Interviewer: What surface of the target does the binder cover?

Designer: A patch of helices and loops on bacterial indole-3-glycerol-phosphate synthase, mixing hydrophobic, polar and charged residues. Every structure and binding effect here is computed by a prediction model rather than measured.

Interviewer: The target's sequence is: MKSLDKILNSNISEIGFNKHNNENHSKLSIIGLTTQSINFDKFDCDSFVSDFYDPKSNKSFGKYISKNDTNDSVEKFDFIIIINPENSNINFFSYDNPIGFQIKHDLEISDLRLSTLDSLNFDICIYEASDINISNLNNILSIKDKINSIRSNWFIYLDKKDYSEDNLQFIYDLGFIGIVINLDKINIKDFKNIKKMTNKVRDSKNGKI

The starting design, a 69-residue minibinder, is: MSPEQRREIDRRYAEFFALVRAMMDALLRDPGLSPAERRRTHRDIRRFALRVLIELGSDEAALRRAAGE

Structure prediction before any mutation:
Amino acid sequence: MKSLDKILNSNISEIGFNKHNNENHSKLSIIGLTTQSINFDKFDCDSFVSDFYDPKSNKSFGKYISKNDTNDSVEKFDFIIIINPENSNINFFSYDNPIGFQIKHDLEISDLRLSTLDSLNFDICIYEASDINISNLNNILSIKDKINSIRSNWFIYLDKKDYSEDNLQFIYDLGFIGIVINLDKINIKDFKNIKKMTNKVRDSKNGKI
Amino acid sequence: MSPEQRREIDRRYAEFFALVRAMMDALLRDPGLSPAERRRTHRDIRRFALRVLIELGSDEAALRRAAGE
């Protein structure tokens, strides 16, 4: 189904993610994740997820929803990410900007729950897999089942050591449009190396896996 | 819950998923919508879907409680 992908891509292009039709632009977008007030300009991310909004930045800012958040507290952010349904109020679905969802790799999710999440048409989904072996076939099959079941703009969140050139190409071939990097756990040199590697990702002549 | 009740809940979910898919397909095929109108309609479909899912989930839970599940 490509028609739904066009709607979802249109929604996130307003916050800066949909630049893949430019030959000089990286195939994988980067979300910088931090819990601290940092100099955001030091990290050449496409977007940030943080509790802090930098009004001087030209990048979009999203926020993980915590139990203390309300529509008013997140109004200034360009998008929100729901990570724990227990802490999320249904009133967030009145939020005017893009809404995302994060899932963990090992969370058992029934087929009904997958269909439910798909029906909510999240603009962004994050697959958190920082504690798994990305080379394991069973893990890859589980990842692919979920991203095929929930139609969205998928980002993967791995440990920084797993962002090798070969893995980034594989991540793109699986159907991810970007990665999440925890800026609290990386120095600028390692970040720049990962950024350079994302710029090397190319469309495969054999297509997506 | 009884097998008949389970089948009715499953039927309501299936009809709902089919409805959301049909609304999204219609949105994509409408040549008269601007990008902004498509985005607003997509958001409205998502809000509708949530409201229906809450009702279906509540009805299913009530049937499970009545059956001692």

Would it bind better or worse after changing Arg46 to Met, in its second helix?

Designer: The start has no reliable pose, so none of its residues has contacts I can name. The prediction is worse. This candidate cannot be placed either, leaving the cause unclear.

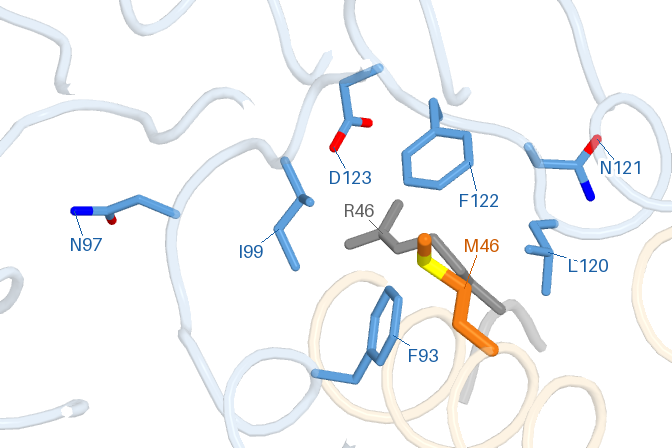
Arg46 to Met, with the old side chain gray, the new one orange and target residues blue, including Phe93, Leu120 and Asp123. These views use one predicted model apiece and draw its polar contacts as dashes; the description keeps to bonds found in a majority of the models.

Interviewer: Does Leu28 to Glu, in the binder's first helix, compromise recognition of the target?

Designer: Yes, predicted recognition suffers. Without a settled pose, I cannot tie that to the added negative charge.

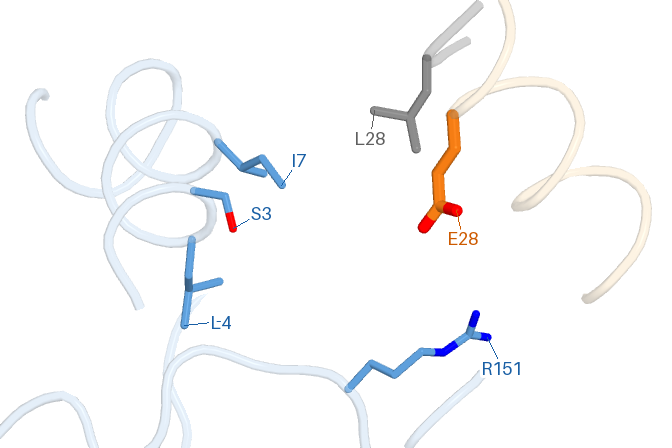
Leu28 to Glu, with target Leu4, Ile7 and Arg151.

Interviewer: True or false: Leu28 to Arg makes the start a weaker binder.

Designer: True, it is modelled as weaker, again with uncertain placement. Either charge fares poorly here.

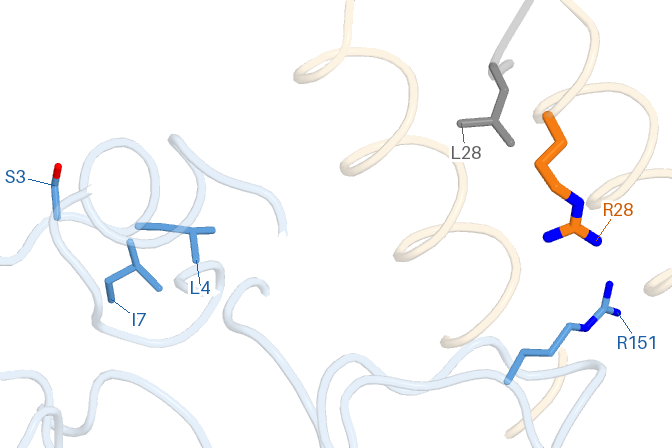
Leu28 to Arg, with target Leu4, Ile7 and Arg151.

Interviewer: Could you estimate whether Arg46 to Tyr strengthens, weakens or preserves binding?

Designer: Weakens, by this estimate. The aromatic ring brings no dependable contacts that would explain why.

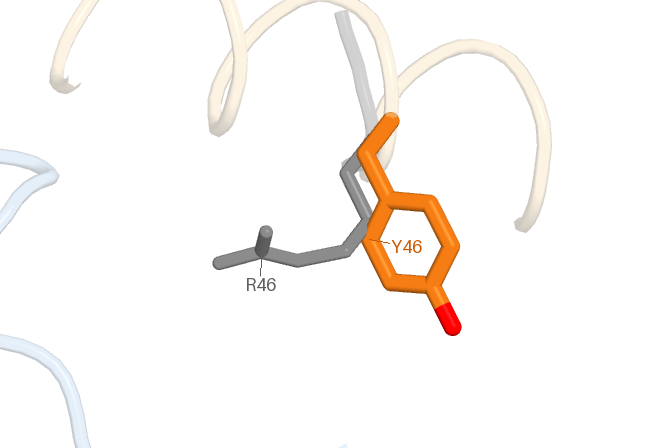
Arg46 to Tyr, with the old binder laid onto the new pose and no target residue near enough to draw.

Interviewer: Would binding be better or worse after Tyr13 to Val, in the first helix?

Designer: Worse, the model suggests. Valine is smaller and less suited to helices, though with the docking unresolved, that explanation is a guess.

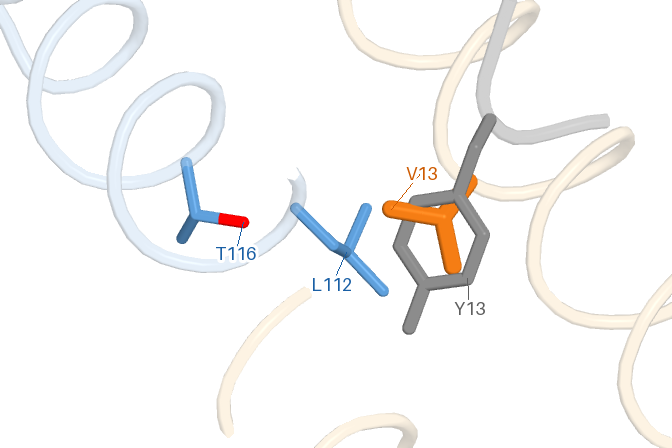
Tyr13 to Val, with target Leu112 and Thr116.

Interviewer: Does Leu28 to His compromise recognition?

Designer: No, predicted recognition is about the same. The pose stays uncertain, and the start remains the best design so far.

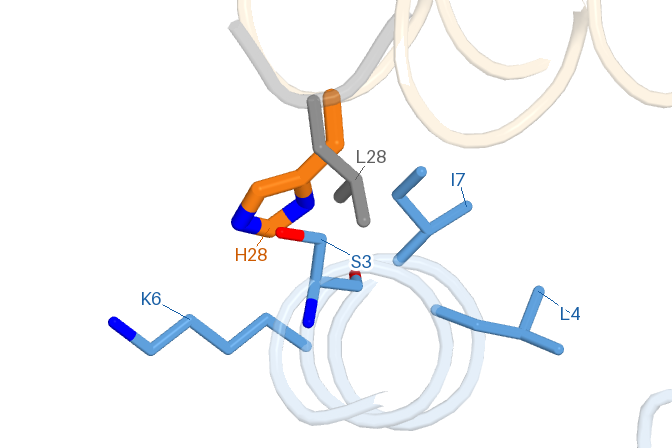
Leu28 to His, with target Leu4, Lys6 and Ile7.

Interviewer: True or false: Phe17 to Leu, in the first helix, weakens the binder.

Designer: True, weaker binding is expected. Losing aromatic surface may matter, but this candidate offers no trustworthy interface to check.

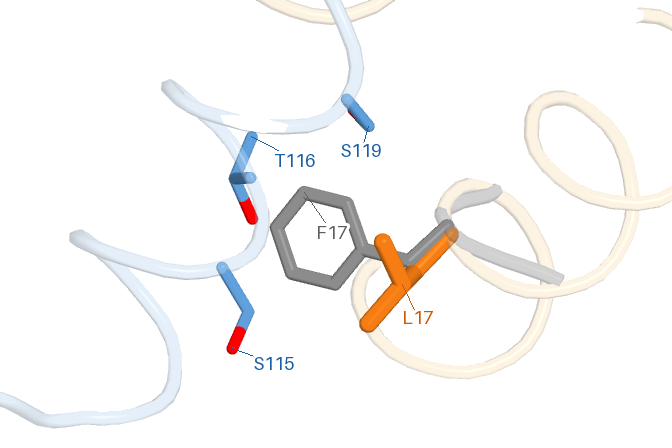
Phe17 to Leu, with the old binder laid onto the new pose beside target Ser115, Thr116 and Ser119.

Interviewer: What is your estimate for Arg43 to Asn, in the second helix?

Designer: It weakens predicted binding. The binder still has no definite position, so contacts give no explanation.

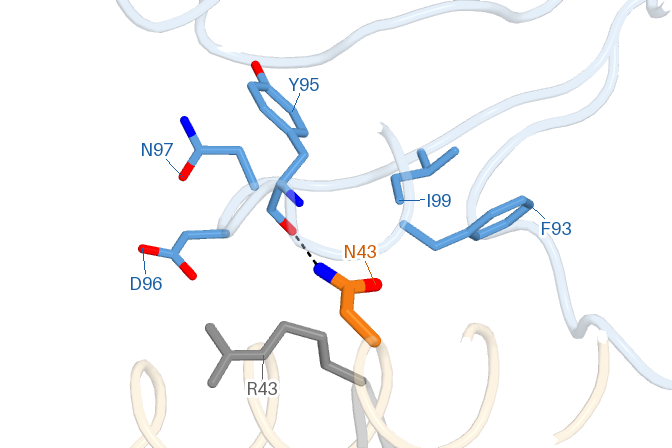
Arg43 to Asn, with target Tyr95, Asp96 and Asn97.

Interviewer: Better or worse after Leu50 to Tyr, further along that helix?

Designer: Worse, as computed. A bulkier, more polar side chain might fit poorly, but the placement is too doubtful to say.

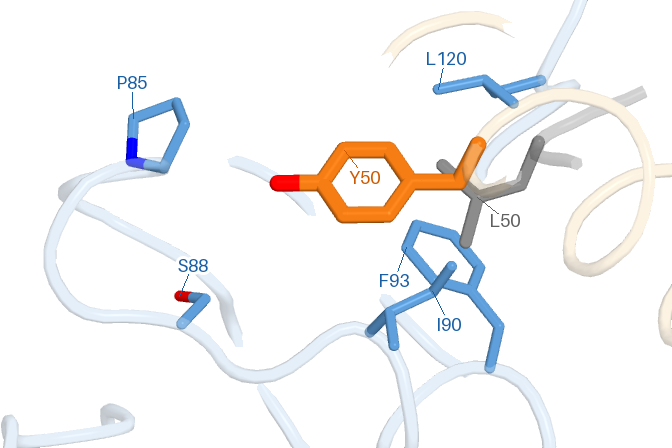
Leu50 to Tyr, with target Ile90, Phe93 and Leu120.

Interviewer: Does replacing its neighbour, Ala49 to Ser, compromise recognition?

Designer: No, predicted recognition improves greatly. A credible pose appears, in which the binder's Ser49 hydrogen bonds to the backbone of target Ser119. The added hydroxyl probably anchors the helix while taking little room. This becomes the best design so far.

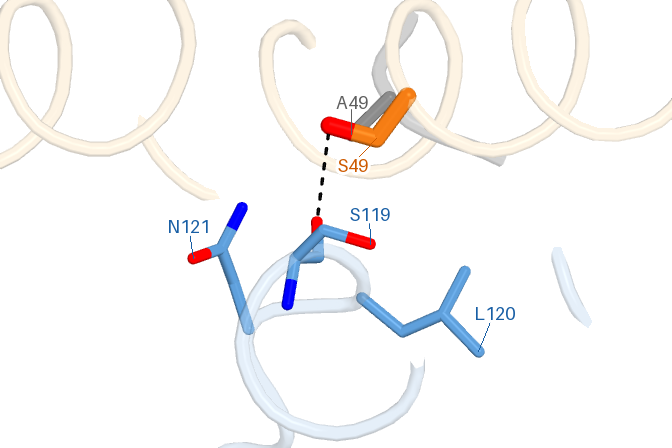
Ala49 to Ser, with target Ser119, Leu120 and Asn121.

Interviewer: In that design, Arg29 in the first helix makes no lasting contact with the target. True or false: Arg29 to Ala weakens binding.

Designer: False, it is predicted to bind more strongly. Ala29 does not engage the target either, and the binder's Arg43 loses its packing against target Asp96 and its hydrogen bond to that residue's backbone. The contacts don't explain the gain, though alanine may steady the helix. Ala29 is carried forward with Ser49.

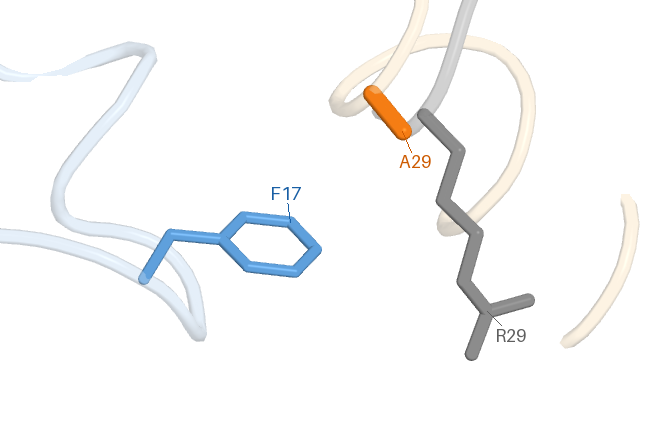
Arg29 to Ala, with the target's own Phe17.

Interviewer: The binder's Phe16, also in the first helix, rests against target Ser119. Would Phe16 to Asn strengthen, weaken or preserve binding?

Designer: Weaken it, by this estimate. Asn16 keeps no consistent contact, and binder Leu53 loses touch with target Thr116. Binder Ser49 gains a hydrogen bond to target Ser119, and binder Leu50 meets target Ile90, but these apparently fail to make up for the lost packing. Phe16 stays.

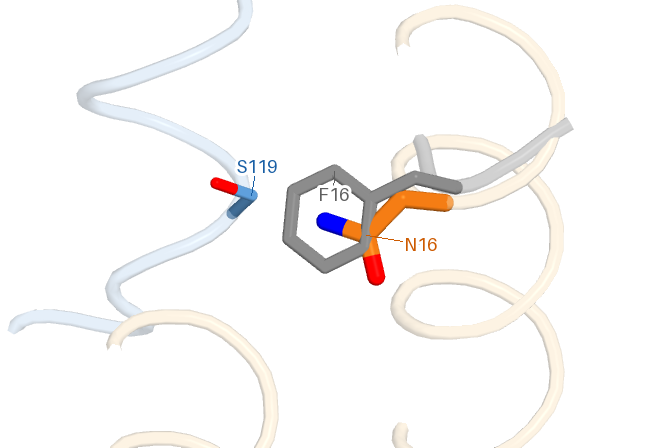
Phe16 to Asn, with target Ser119.

Interviewer: In the best design so far, Phe17 lies across target Leu112, Ser115, Thr116 and Ser119. Would binding be better or worse after Phe17 to Leu here?

Designer: Far worse, in the prediction, and the binder can no longer be placed reliably. Leucine is hydrophobic too, but probably cannot cover this stretch of target helix as the broad ring does.

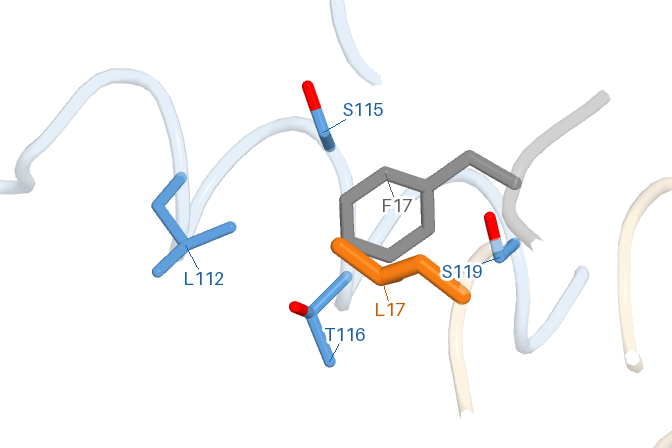
Phe17 to Leu, with target Leu112, Ser115, Thr116 and Ser119.

Interviewer: The binder's Arg43 forms a salt bridge with target Asp96. Does Arg43 to Asn compromise recognition in this setting?

Designer: No, modelled recognition improves greatly. Asn43 hydrogen bonds to the backbone of target Asp96, and binder Arg47 gains a hydrogen bond to the backbone of target Tyr95. The shorter side chain may let the helix settle against this loop. The same replacement does worse in the starting design, so its benefit seems to depend on Ser49, Ala29 or both. Asn43 is kept.

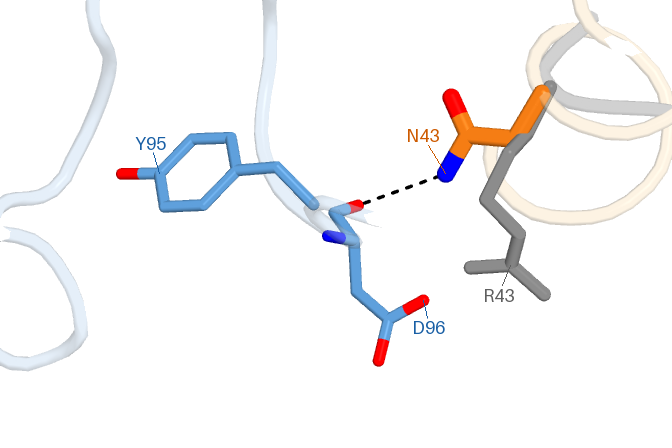
Arg43 to Asn, with target Tyr95 and Asp96.

Interviewer: The binder's Ser49 hydrogen bonds to the backbone of target Ser119. True or false: Ser49 to Asn makes a weaker binder.

Designer: True, it is expected to be much weaker. Asn49 bonds to the same backbone, but the binder shifts on the target. The larger amide probably needs more room, so keeping the bond is not enough. Ser49 stays.

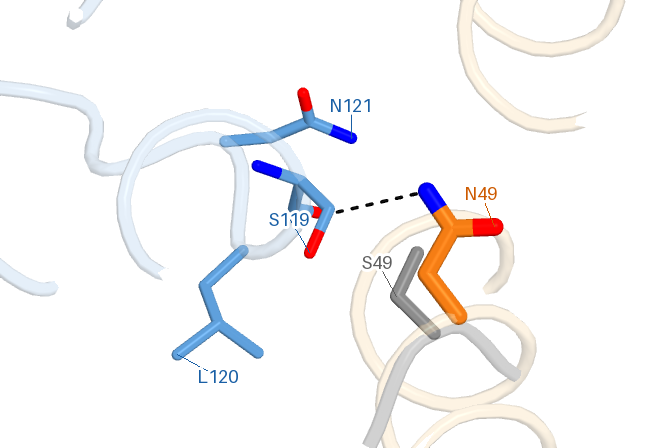
Ser49 to Asn, with target Ser119, Leu120 and Asn121.

Interviewer: Leu53, in the binder's second helix, nestles against target Thr116 and Leu120. What is your best estimate for Leu53 to Tyr?

Designer: It sharply weakens computed binding, and no convincing pose remains. Tyrosine is likely too bulky or too polar for the space leucine fills.

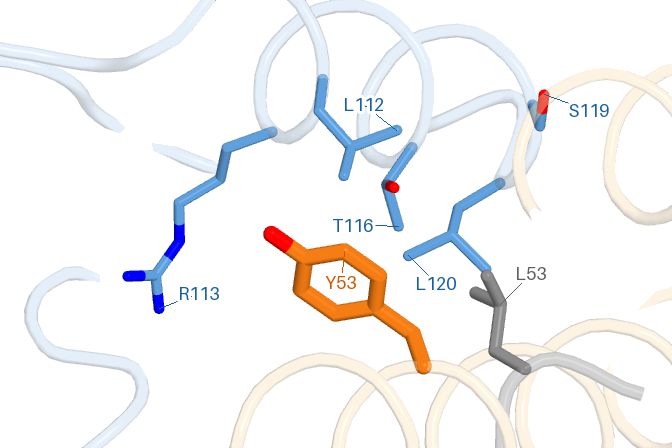
Leu53 to Tyr, with target Leu112, Thr116 and Leu120.

Interviewer: Which candidate comes out best overall?

Designer: The one combining Ala49 to Ser, Arg29 to Ala and Arg43 to Asn. It is predicted to bind far better than the start, with a confidently modelled interface. Its sequence is: MSPEQRREIDRRYAEFFALVRAMMDALLADPGLSPAERRRTHNDIRRFSLRVLIELGSDEAALRRAAGE

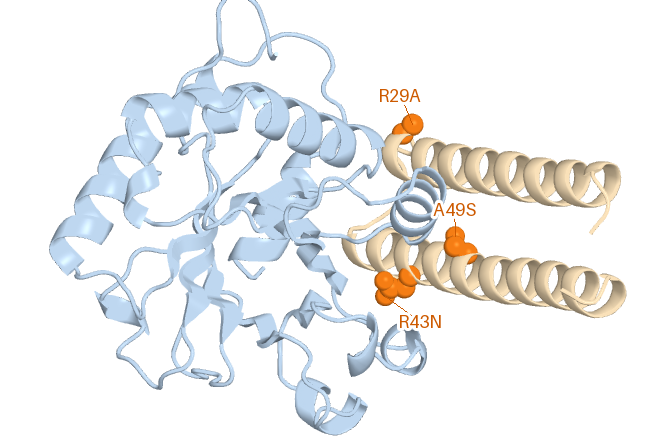
The whole final complex, with the target pale blue, the binder pale orange and the side chains that differ from the start as orange spheres.

Interviewer: What does this target want from a binder?

Designer: The predictions favor hydrophobic cover over the target helix running through Leu112 to Leu120. The binder's first helix supplies Tyr13, Phe16, Phe17 and Val20, with the aromatic rings preferred over the smaller replacements tried. From its second helix, Leu50 sits against target Phe93 and Leu120, and Leu53 against target Thr116 and Leu120.

They also favor compact polar side chains that reach the target's backbone: binder Ser49 to target Ser119 and, in the modelled pose, binder Asn43 to target Asp96. Nearby, binder Arg47 bonds to the target backbone from Phe93 to Tyr95 and pairs with Asp96.

Complementary charges complete the modelled interface. Binder Arg39 and Arg46 pair with target Asp123, binder Arg21 with target Asp118, and binder Asp25 with target Arg151, although of these only Arg46 is varied.

The predictions argue most strongly against leucine at binder position 17, asparagine at 49 and tyrosine at 53. In the starting design, they also disfavor methionine or tyrosine at 46, tyrosine at 50 and a charge at 28. Treat those cautiously, since position 43 shows that a verdict can reverse once the binder has a defined pose.